# Fitting a nanobody to a DUF24 family transcriptional regulator

Covering a polar surface strips away its water, a cost the binder must repay. This site on a Lactobacillaceae transcriptional regulator of the DUF24 family poses that problem with acidic, basic and hydroxyl side chains spread over helices, strands and loops.

Target sequence: MVSAYNCDSGCPVQNTLQFISGKWKSVILYHIFKNNVLRFSELQAKLPYVSKRMLAKQLSELETDGIVAKRVYPVIPVKTEYRMTTFGESLRPVIKAIEQWGSEHTDEIGVLANTQIQENH

Starting nanobody: QVQLVESGGGLVRPGGSLRLSCAASGSISSFSSMGWYRQAPGKQRELVARIGSGGTTRYADSVKGRFTISRDNAKNAVYLQMNSLKPEDTAVYYCNALDSYGWPGEYWGQGTQVTVSS

Structure prediction before any mutation:
Amino acid sequence: MVSAYNCDSGCPVQNTLQFISGKWKSVILYHIFKNNVLRFSELQAKLPYVSKRMLAKQLSELETDGIVAKRVYPVIPVKTEYRMTTFGESLRPVIKAIEQWGSEHTDEIGVLANTQIQENH
Amino acid sequence: QVQLVESGGGLVRPGGSLRLSCAASGSISSFSSMGWYRQAPGKQRELVARIGSGGTTRYADSVKGRFTISRDNAKNAVYLQMNSLKPEDTAVYYCNALDSYGWPGEYWGQGTQVTVSS
């Protein structure tokens, strides 16, 4: 769908999407919201189809944007945990709406997703 | 309690440079992301730059190529090198840091004035 906005950087929809429109950002946030705190390895296990490099990149961008907070424990092997910030918690209704719409349209999405999943698994 | 203290503001001519510093006082283990915001008179506060704990950065379009954010994790400090300053960069600059675990986990400095004028 093409946006009809004629604004430079002030469009509320465009500005919001910059925080969640990375390839996996919304799915990462969904899992953190469900689990409160997740280690990198736990996120990887929930997203096995995402490369470690891509997951790390998406998380680093979310951290830089102040959406998630990262804590690194000085242990071997290194333990890294992610949780939502106060700002990131404000996205909970948005992610919940995405989940709810998907759940309400499972049959329609399932037909389209099965076509794509066969190519990506 | 943690306080963020900015320094390095001042008056500079167009085309000049300034380096802002922000350091945490008090007892804290670490910050996740840190950044700089600015507010000109009569305007809303806006993002200037942010930096994650691993060094990933984000800049406002208006400052890209002119400003550089950096941090020293051991000191819980963040810096903003501002080059090629323009009159429109005139504002109070605020340091921001997000605690890794605290709630509310956000800290703000009191601000430092930057004035770019001929």

All structures and binding effects here come from computation, not laboratory measurement. Numbering is sequential along each chain rather than by an antibody scheme, and substitutions are always in the binder.

## Round 1: Gly54Asp

Gly54Asp would impair recognition of the target: true? Not true; predicted recognition improves, making this the running best.

In CDR2, glycine only grazes target Glu63. Aspartate hydrogen-bonds to target Ser60, which may outweigh its like charge near Glu63. Binder Trp103 also gains contact with target Met84.

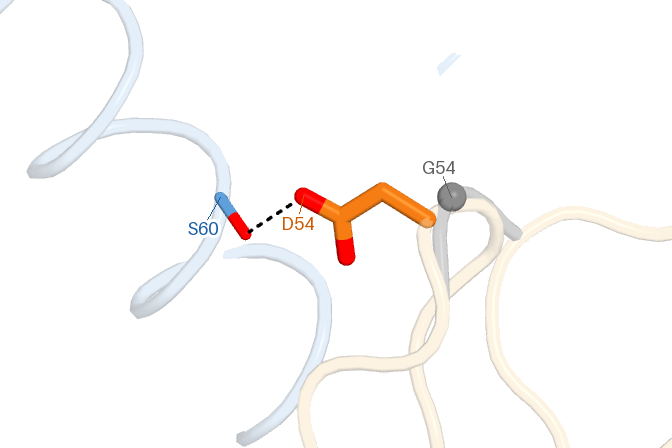
Gly54Asp beside target Ser60, with the old residue gray, the new orange and the target blue. The close-ups each come from a single predicted structure, whose polar contacts are dashed; the text counts only contacts that most of the models share.

## Round 2: Ser32Leu

Does Ser32Leu weaken binding? Yes, predicted binding falls sharply.

This CDR1 serine hydrogen-bonds to target Glu63 and the Lys70 backbone while resting against Ala69. Leucine adds bulk and lacks the hydroxyl, both plausible causes, though the variant cannot be placed reliably.

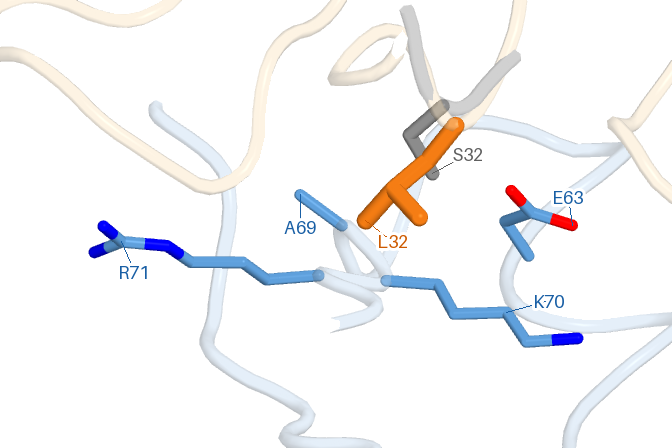
Ser32Leu overlaid on the earlier pose, near target Glu63, Ala69 and Lys70.

## Round 3: Arg58Ser

Is a colleague right that Arg58Ser binds more poorly than the running best? Yes, far more poorly, by prediction.

Arg58 in CDR2 forms a salt bridge with target Asp65 and hydrogen-bonds to Gln18. Short, neutral serine probably replaces neither, and the variant's placement is uncertain.

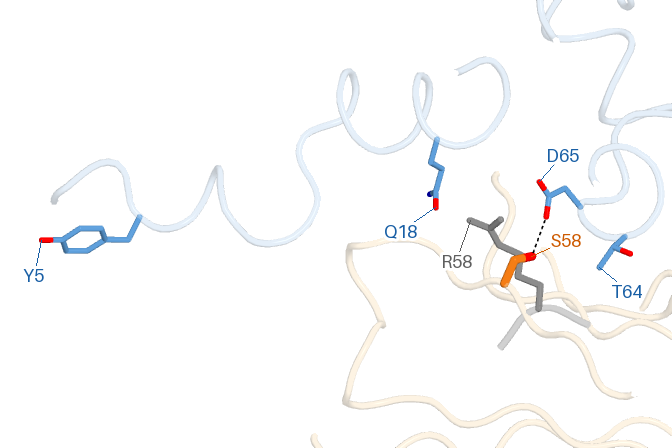
Arg58Ser near target Gln18 and Asp65.

## Round 4: Tyr101Asp

Would you expect Tyr101Asp to loosen the binder's hold? No, the modelled hold tightens, and the substitution is kept.

In CDR3, tyrosine lies against target Arg71. Aspartate forms a salt bridge there, and its backbone hydrogen-bonds to target Arg83, although binder Trp103 loses its Met84 packing. Pairing the charges may help, as may shedding the bulky ring.

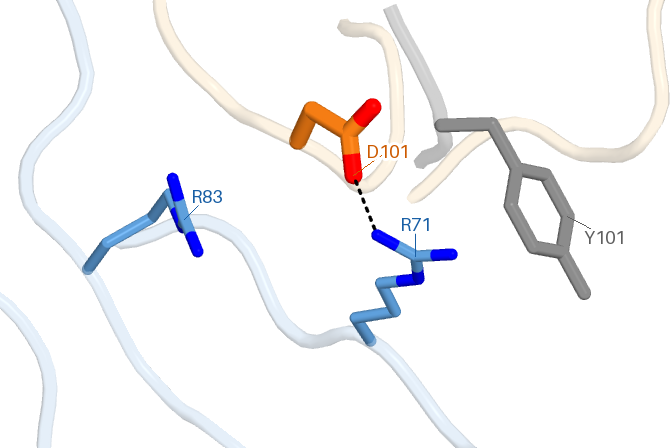
Tyr101Asp near target Arg71 and Arg83, with the old binder overlaid on the new pose.

## Round 5: Leu98Arg

Leu98Arg would impair recognition: true? True; predicted recognition suffers greatly.

This CDR3 leucine touches target Gly66 and Thr85, while arginine keeps only Thr85. Binder Ser32 and Ser53 also lose hydrogen bonds, suggesting that the long, charged chain disturbs the other loops' seating.

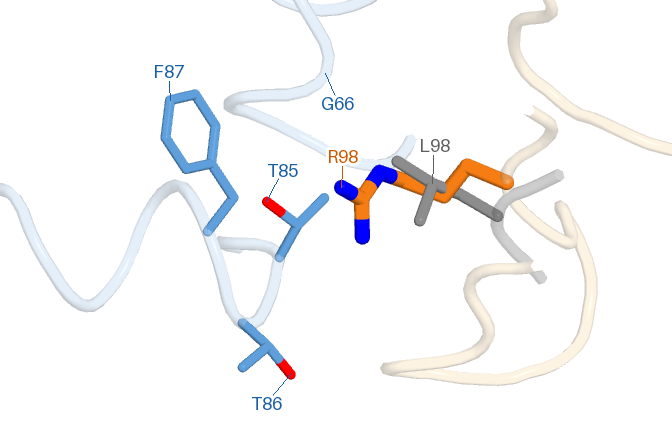
Leu98Arg near target Gly66 and Thr85.

## Round 6: Arg58Tyr/Trp103Lys/Pro104Leu

Does Arg58Tyr/Trp103Lys/Pro104Leu weaken binding? Yes, severely in the prediction, which yields no dependable structure.

Binder Trp103 and Pro104 only brush the target around Thr86. Losing Arg58's salt bridge to target Asp65 is the natural suspect, but the substitutions cannot be separated.

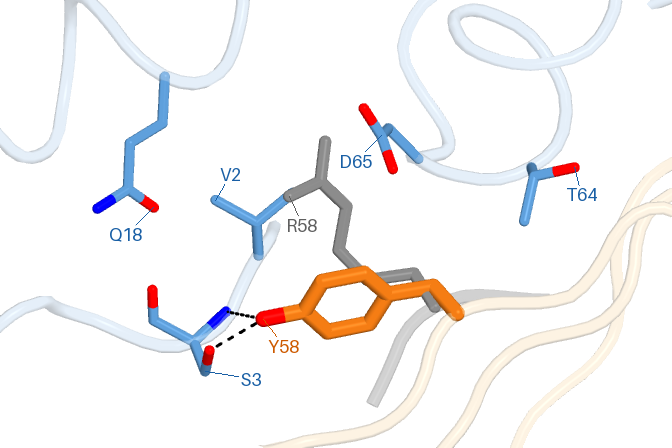
Arg58Tyr near target Gln18 and Asp65.

## Round 7: Ser33Leu

Does Ser33Leu bind more poorly, as a colleague suspects? Yes, computed binding is much weaker.

Ser33 in CDR1 hydrogen-bonds to the target's Glu63 backbone and sits against Thr64. Leucine's side chain cannot make that bond and may not fit, although the geometry is unresolved.

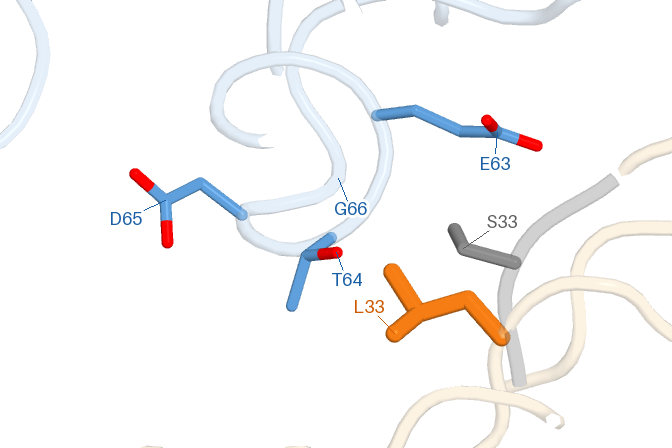
Ser33Leu near target Glu63 and Thr64.

## Round 8: Ser33Gly

Would you expect Ser33Gly to loosen the hold? Yes, the predicted hold loosens greatly.

Glycine loses the bond to target Glu63 and the packing against Thr64, and CDR3 contacts shift. Smallness alone seems insufficient, which points to serine's hydroxyl.

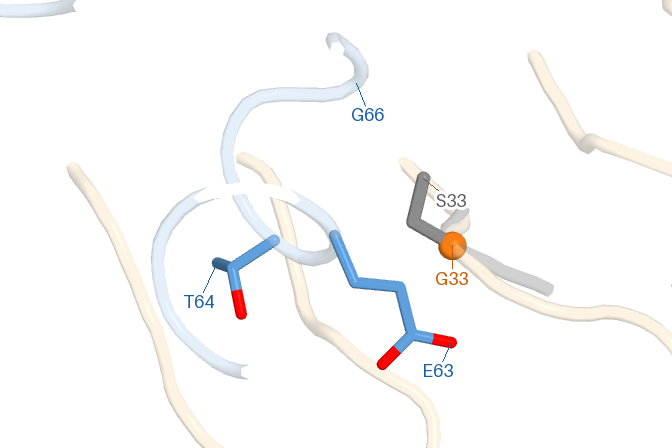
Ser33Gly near target Glu63, Thr64 and Gly66.

## Round 9: Leu98Val/Asp101Ile/Gly102Lys

Leu98Val/Asp101Ile/Gly102Lys would impair recognition: true? Not true; modelled recognition improves, and all three join the running best.

Valine keeps target Thr85 but releases Gly66. Isoleucine trades the salt bridge for packing against target Arg71, and the backbone bond to target Arg83 passes from position 101 to Lys102. Binder Trp103 now leans on Arg83 and hydrogen-bonds to the target's Met84 backbone. CDR3 seems better seated, though no single substitution can claim the credit.

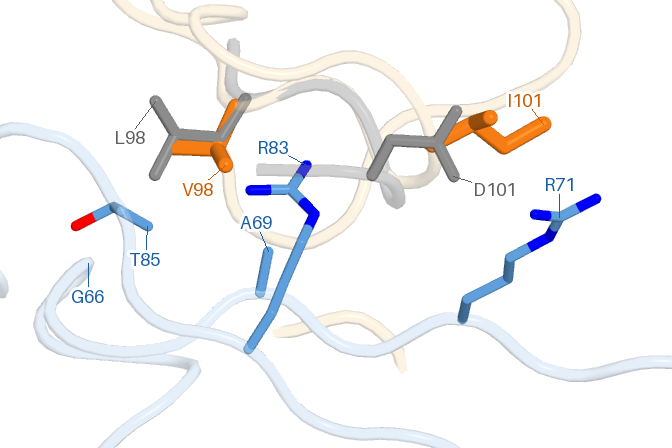
Asp101Ile/Leu98Val near target Gly66, Arg71, Arg83 and Thr85.

## Round 10: Ser33Tyr

Does Ser33Tyr weaken binding? Yes, the predicted loss is large.

Serine nestles against target Glu63 and Thr64. Tyrosine's hydroxyl probably extends too far to reproduce the bond to the target backbone, and no trustworthy complex emerges.

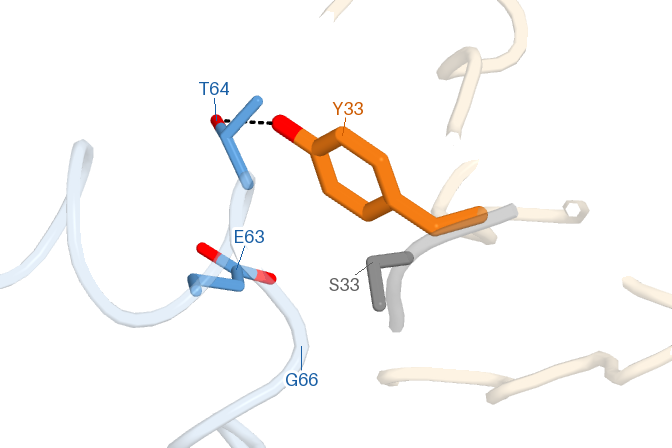
Ser33Tyr near target Glu63, Thr64 and Gly66.

## Round 11: Arg50Ala

A colleague thinks Arg50Ala binds more poorly; do you agree? Yes, predicted binding drops steeply.

Arg50 in CDR2 hydrogen-bonds to the target's Thr64 backbone and lies along Thr64 and Asp65. Alanine presumably reaches neither, though its position is uncertain.

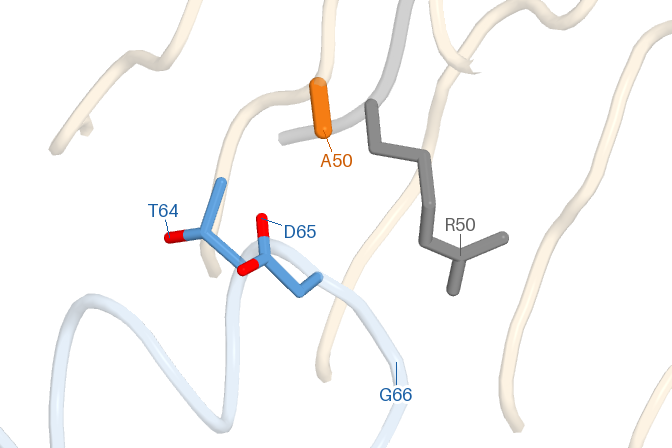
Arg50Ala near target Thr64, Asp65 and Gly66.

## Round 12: Arg50Asn/Thr56His/Val98Asn

Would you expect Arg50Asn/Thr56His/Val98Asn to loosen the hold? Yes, the computed hold is far looser.

Asn50 keeps target Thr64 but loses Asp65. His56 exchanges threonine's bond to target Ser60 for one to Thr64 and touches Glu61. Asn98 still meets target Thr85, while binder Trp103 loses its Met84 bond. So much survives that contacts explain the large drop poorly.

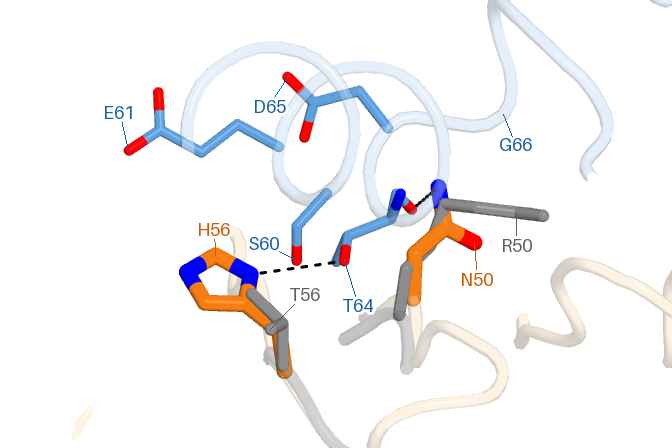
Thr56His/Arg50Asn near target Ser60, Glu61, Thr64 and Asp65.

## Round 13: Ile51Leu

Ile51Leu would impair recognition: true? True; predicted recognition declines.

Either CDR2 residue scarcely reaches target Thr64. However, binder Ser33 loses its packing there and Trp103 its bond to target Met84, so the effect is probably indirect.

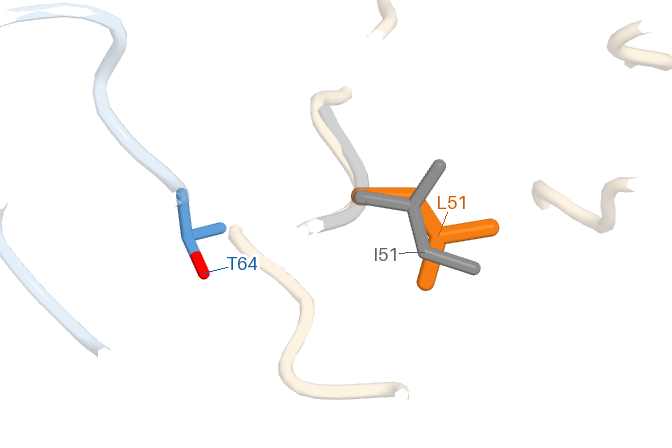
Ile51Leu near target Thr64.

## Round 14: Ser32Tyr

Does Ser32Tyr weaken binding? Yes, modelled binding is far weaker, with no reliable placement.

Like leucine, tyrosine is probably too large for the spot where serine bonds to target Glu63 and the Lys70 backbone.

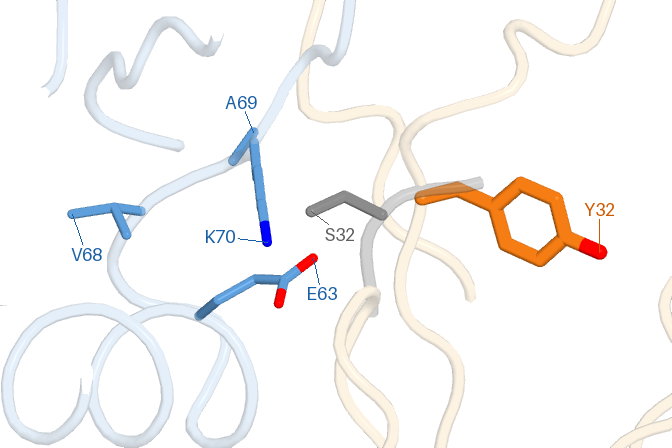
Ser32Tyr overlaid on the earlier pose, near target Glu63, Ala69 and Lys70.

## Round 15: Ser53Gly/Asp54Phe/Asp99Glu

Is a colleague right to expect poorer binding from Ser53Gly/Asp54Phe/Asp99Glu? Yes, it is predicted to be much poorer.

The side chains bonding Ser53 to target Glu63 and Asp54 to target Ser60 disappear. Binder Asp99 bonds to target Arg83 through backbone, which glutamate retains. With the complex unresolved, blame cannot be divided.

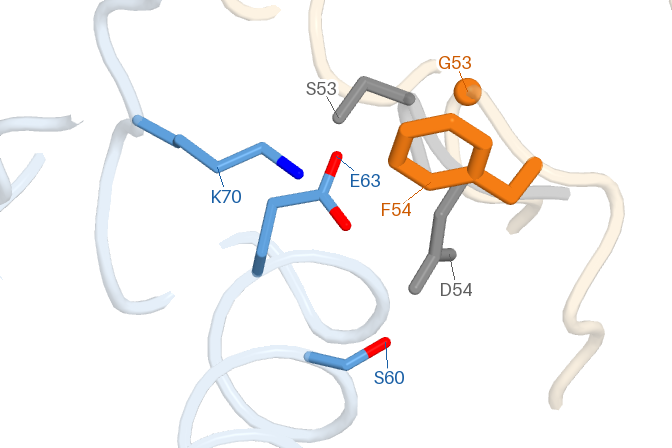
Ser53Gly/Asp54Phe near target Ser60, Glu63 and Lys70.

## Round 16: Ser33Asn/Gly52Glu/Glu106Met

Would you expect Ser33Asn/Gly52Glu/Glu106Met to loosen the hold? Yes, drastically in the prediction.

Binder Ser33 gives up its bonding hydroxyl, and Glu52 adds bulk and negative charge where glycine skims target Glu63. Either could hurt, while binder Glu106 only grazes target Thr86 and Phe87. The new arrangement is uncertain.

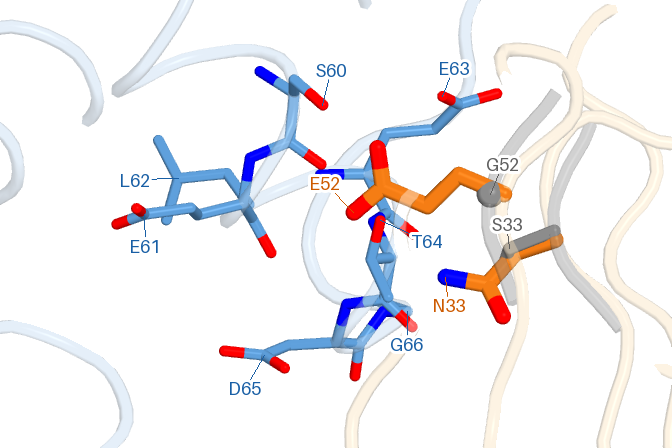
Ser33Asn/Gly52Glu overlaid on the earlier pose, near target Glu63 and Thr64.

## Round 17: Ser53His/Lys102Gln/Pro104Ser

Ser53His/Lys102Gln/Pro104Ser would impair recognition: true? True; computed recognition is far worse.

Histidine may crowd target Glu63, serine's bonding partner. Binder Lys102 meets target Arg83 through backbone, and Pro104 hardly reaches target Thr86, but both could shape CDR3. No dependable structure distinguishes these explanations.

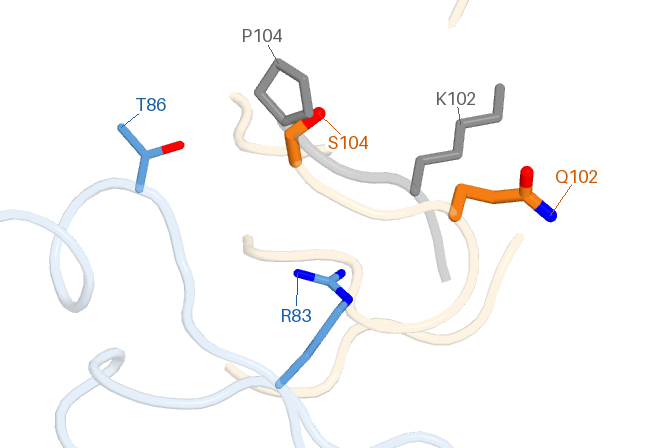
Pro104Ser/Lys102Gln overlaid on the earlier pose, near target Arg83 and Thr86.

## Gly54Asp/Leu98Val/Tyr101Ile/Gly102Lys

The best design overall comes from round 9 and is predicted to bind far better than the start, with a confidently modelled interface.

Final sequence: QVQLVESGGGLVRPGGSLRLSCAASGSISSFSSMGWYRQAPGKQRELVARIGSDGTTRYADSVKGRFTISRDNAKNAVYLQMNSLKPEDTAVYYCNAVDSIKWPGEYWGQGTQVTVSS

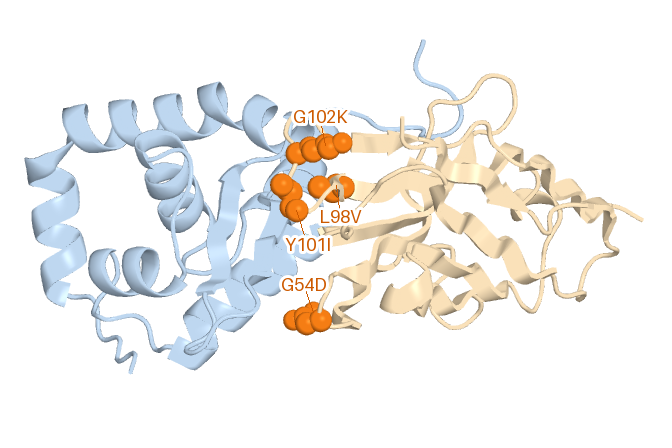
The final complex, with the target pale blue, the binder pale orange and changed side chains as orange spheres.

What does this target want? Along its helix from Ser60 to Asp65, the predictions favor closely fitted polar partners. Binder serines 32, 33 and 53 bond to target Glu63, binder Asp54 and Thr56 bond to target Ser60, and binder arginines 50 and 58 reach target Thr64 and Asp65. Single substitutions most clearly support keeping positions 32, 33, 50 and 58.

CDR3 appears more adaptable. The favored combination sets nonpolar Val98, Ile101 and Trp103 against target Thr85, Arg71 and Arg83, with the loop's backbone also bonding to Arg83.

The predictions argue against enlarging binder Ser32 or Ser33, removing the Ser33 hydroxyl, shortening either arginine, placing arginine at 98, or even exchanging Ile51 for leucine.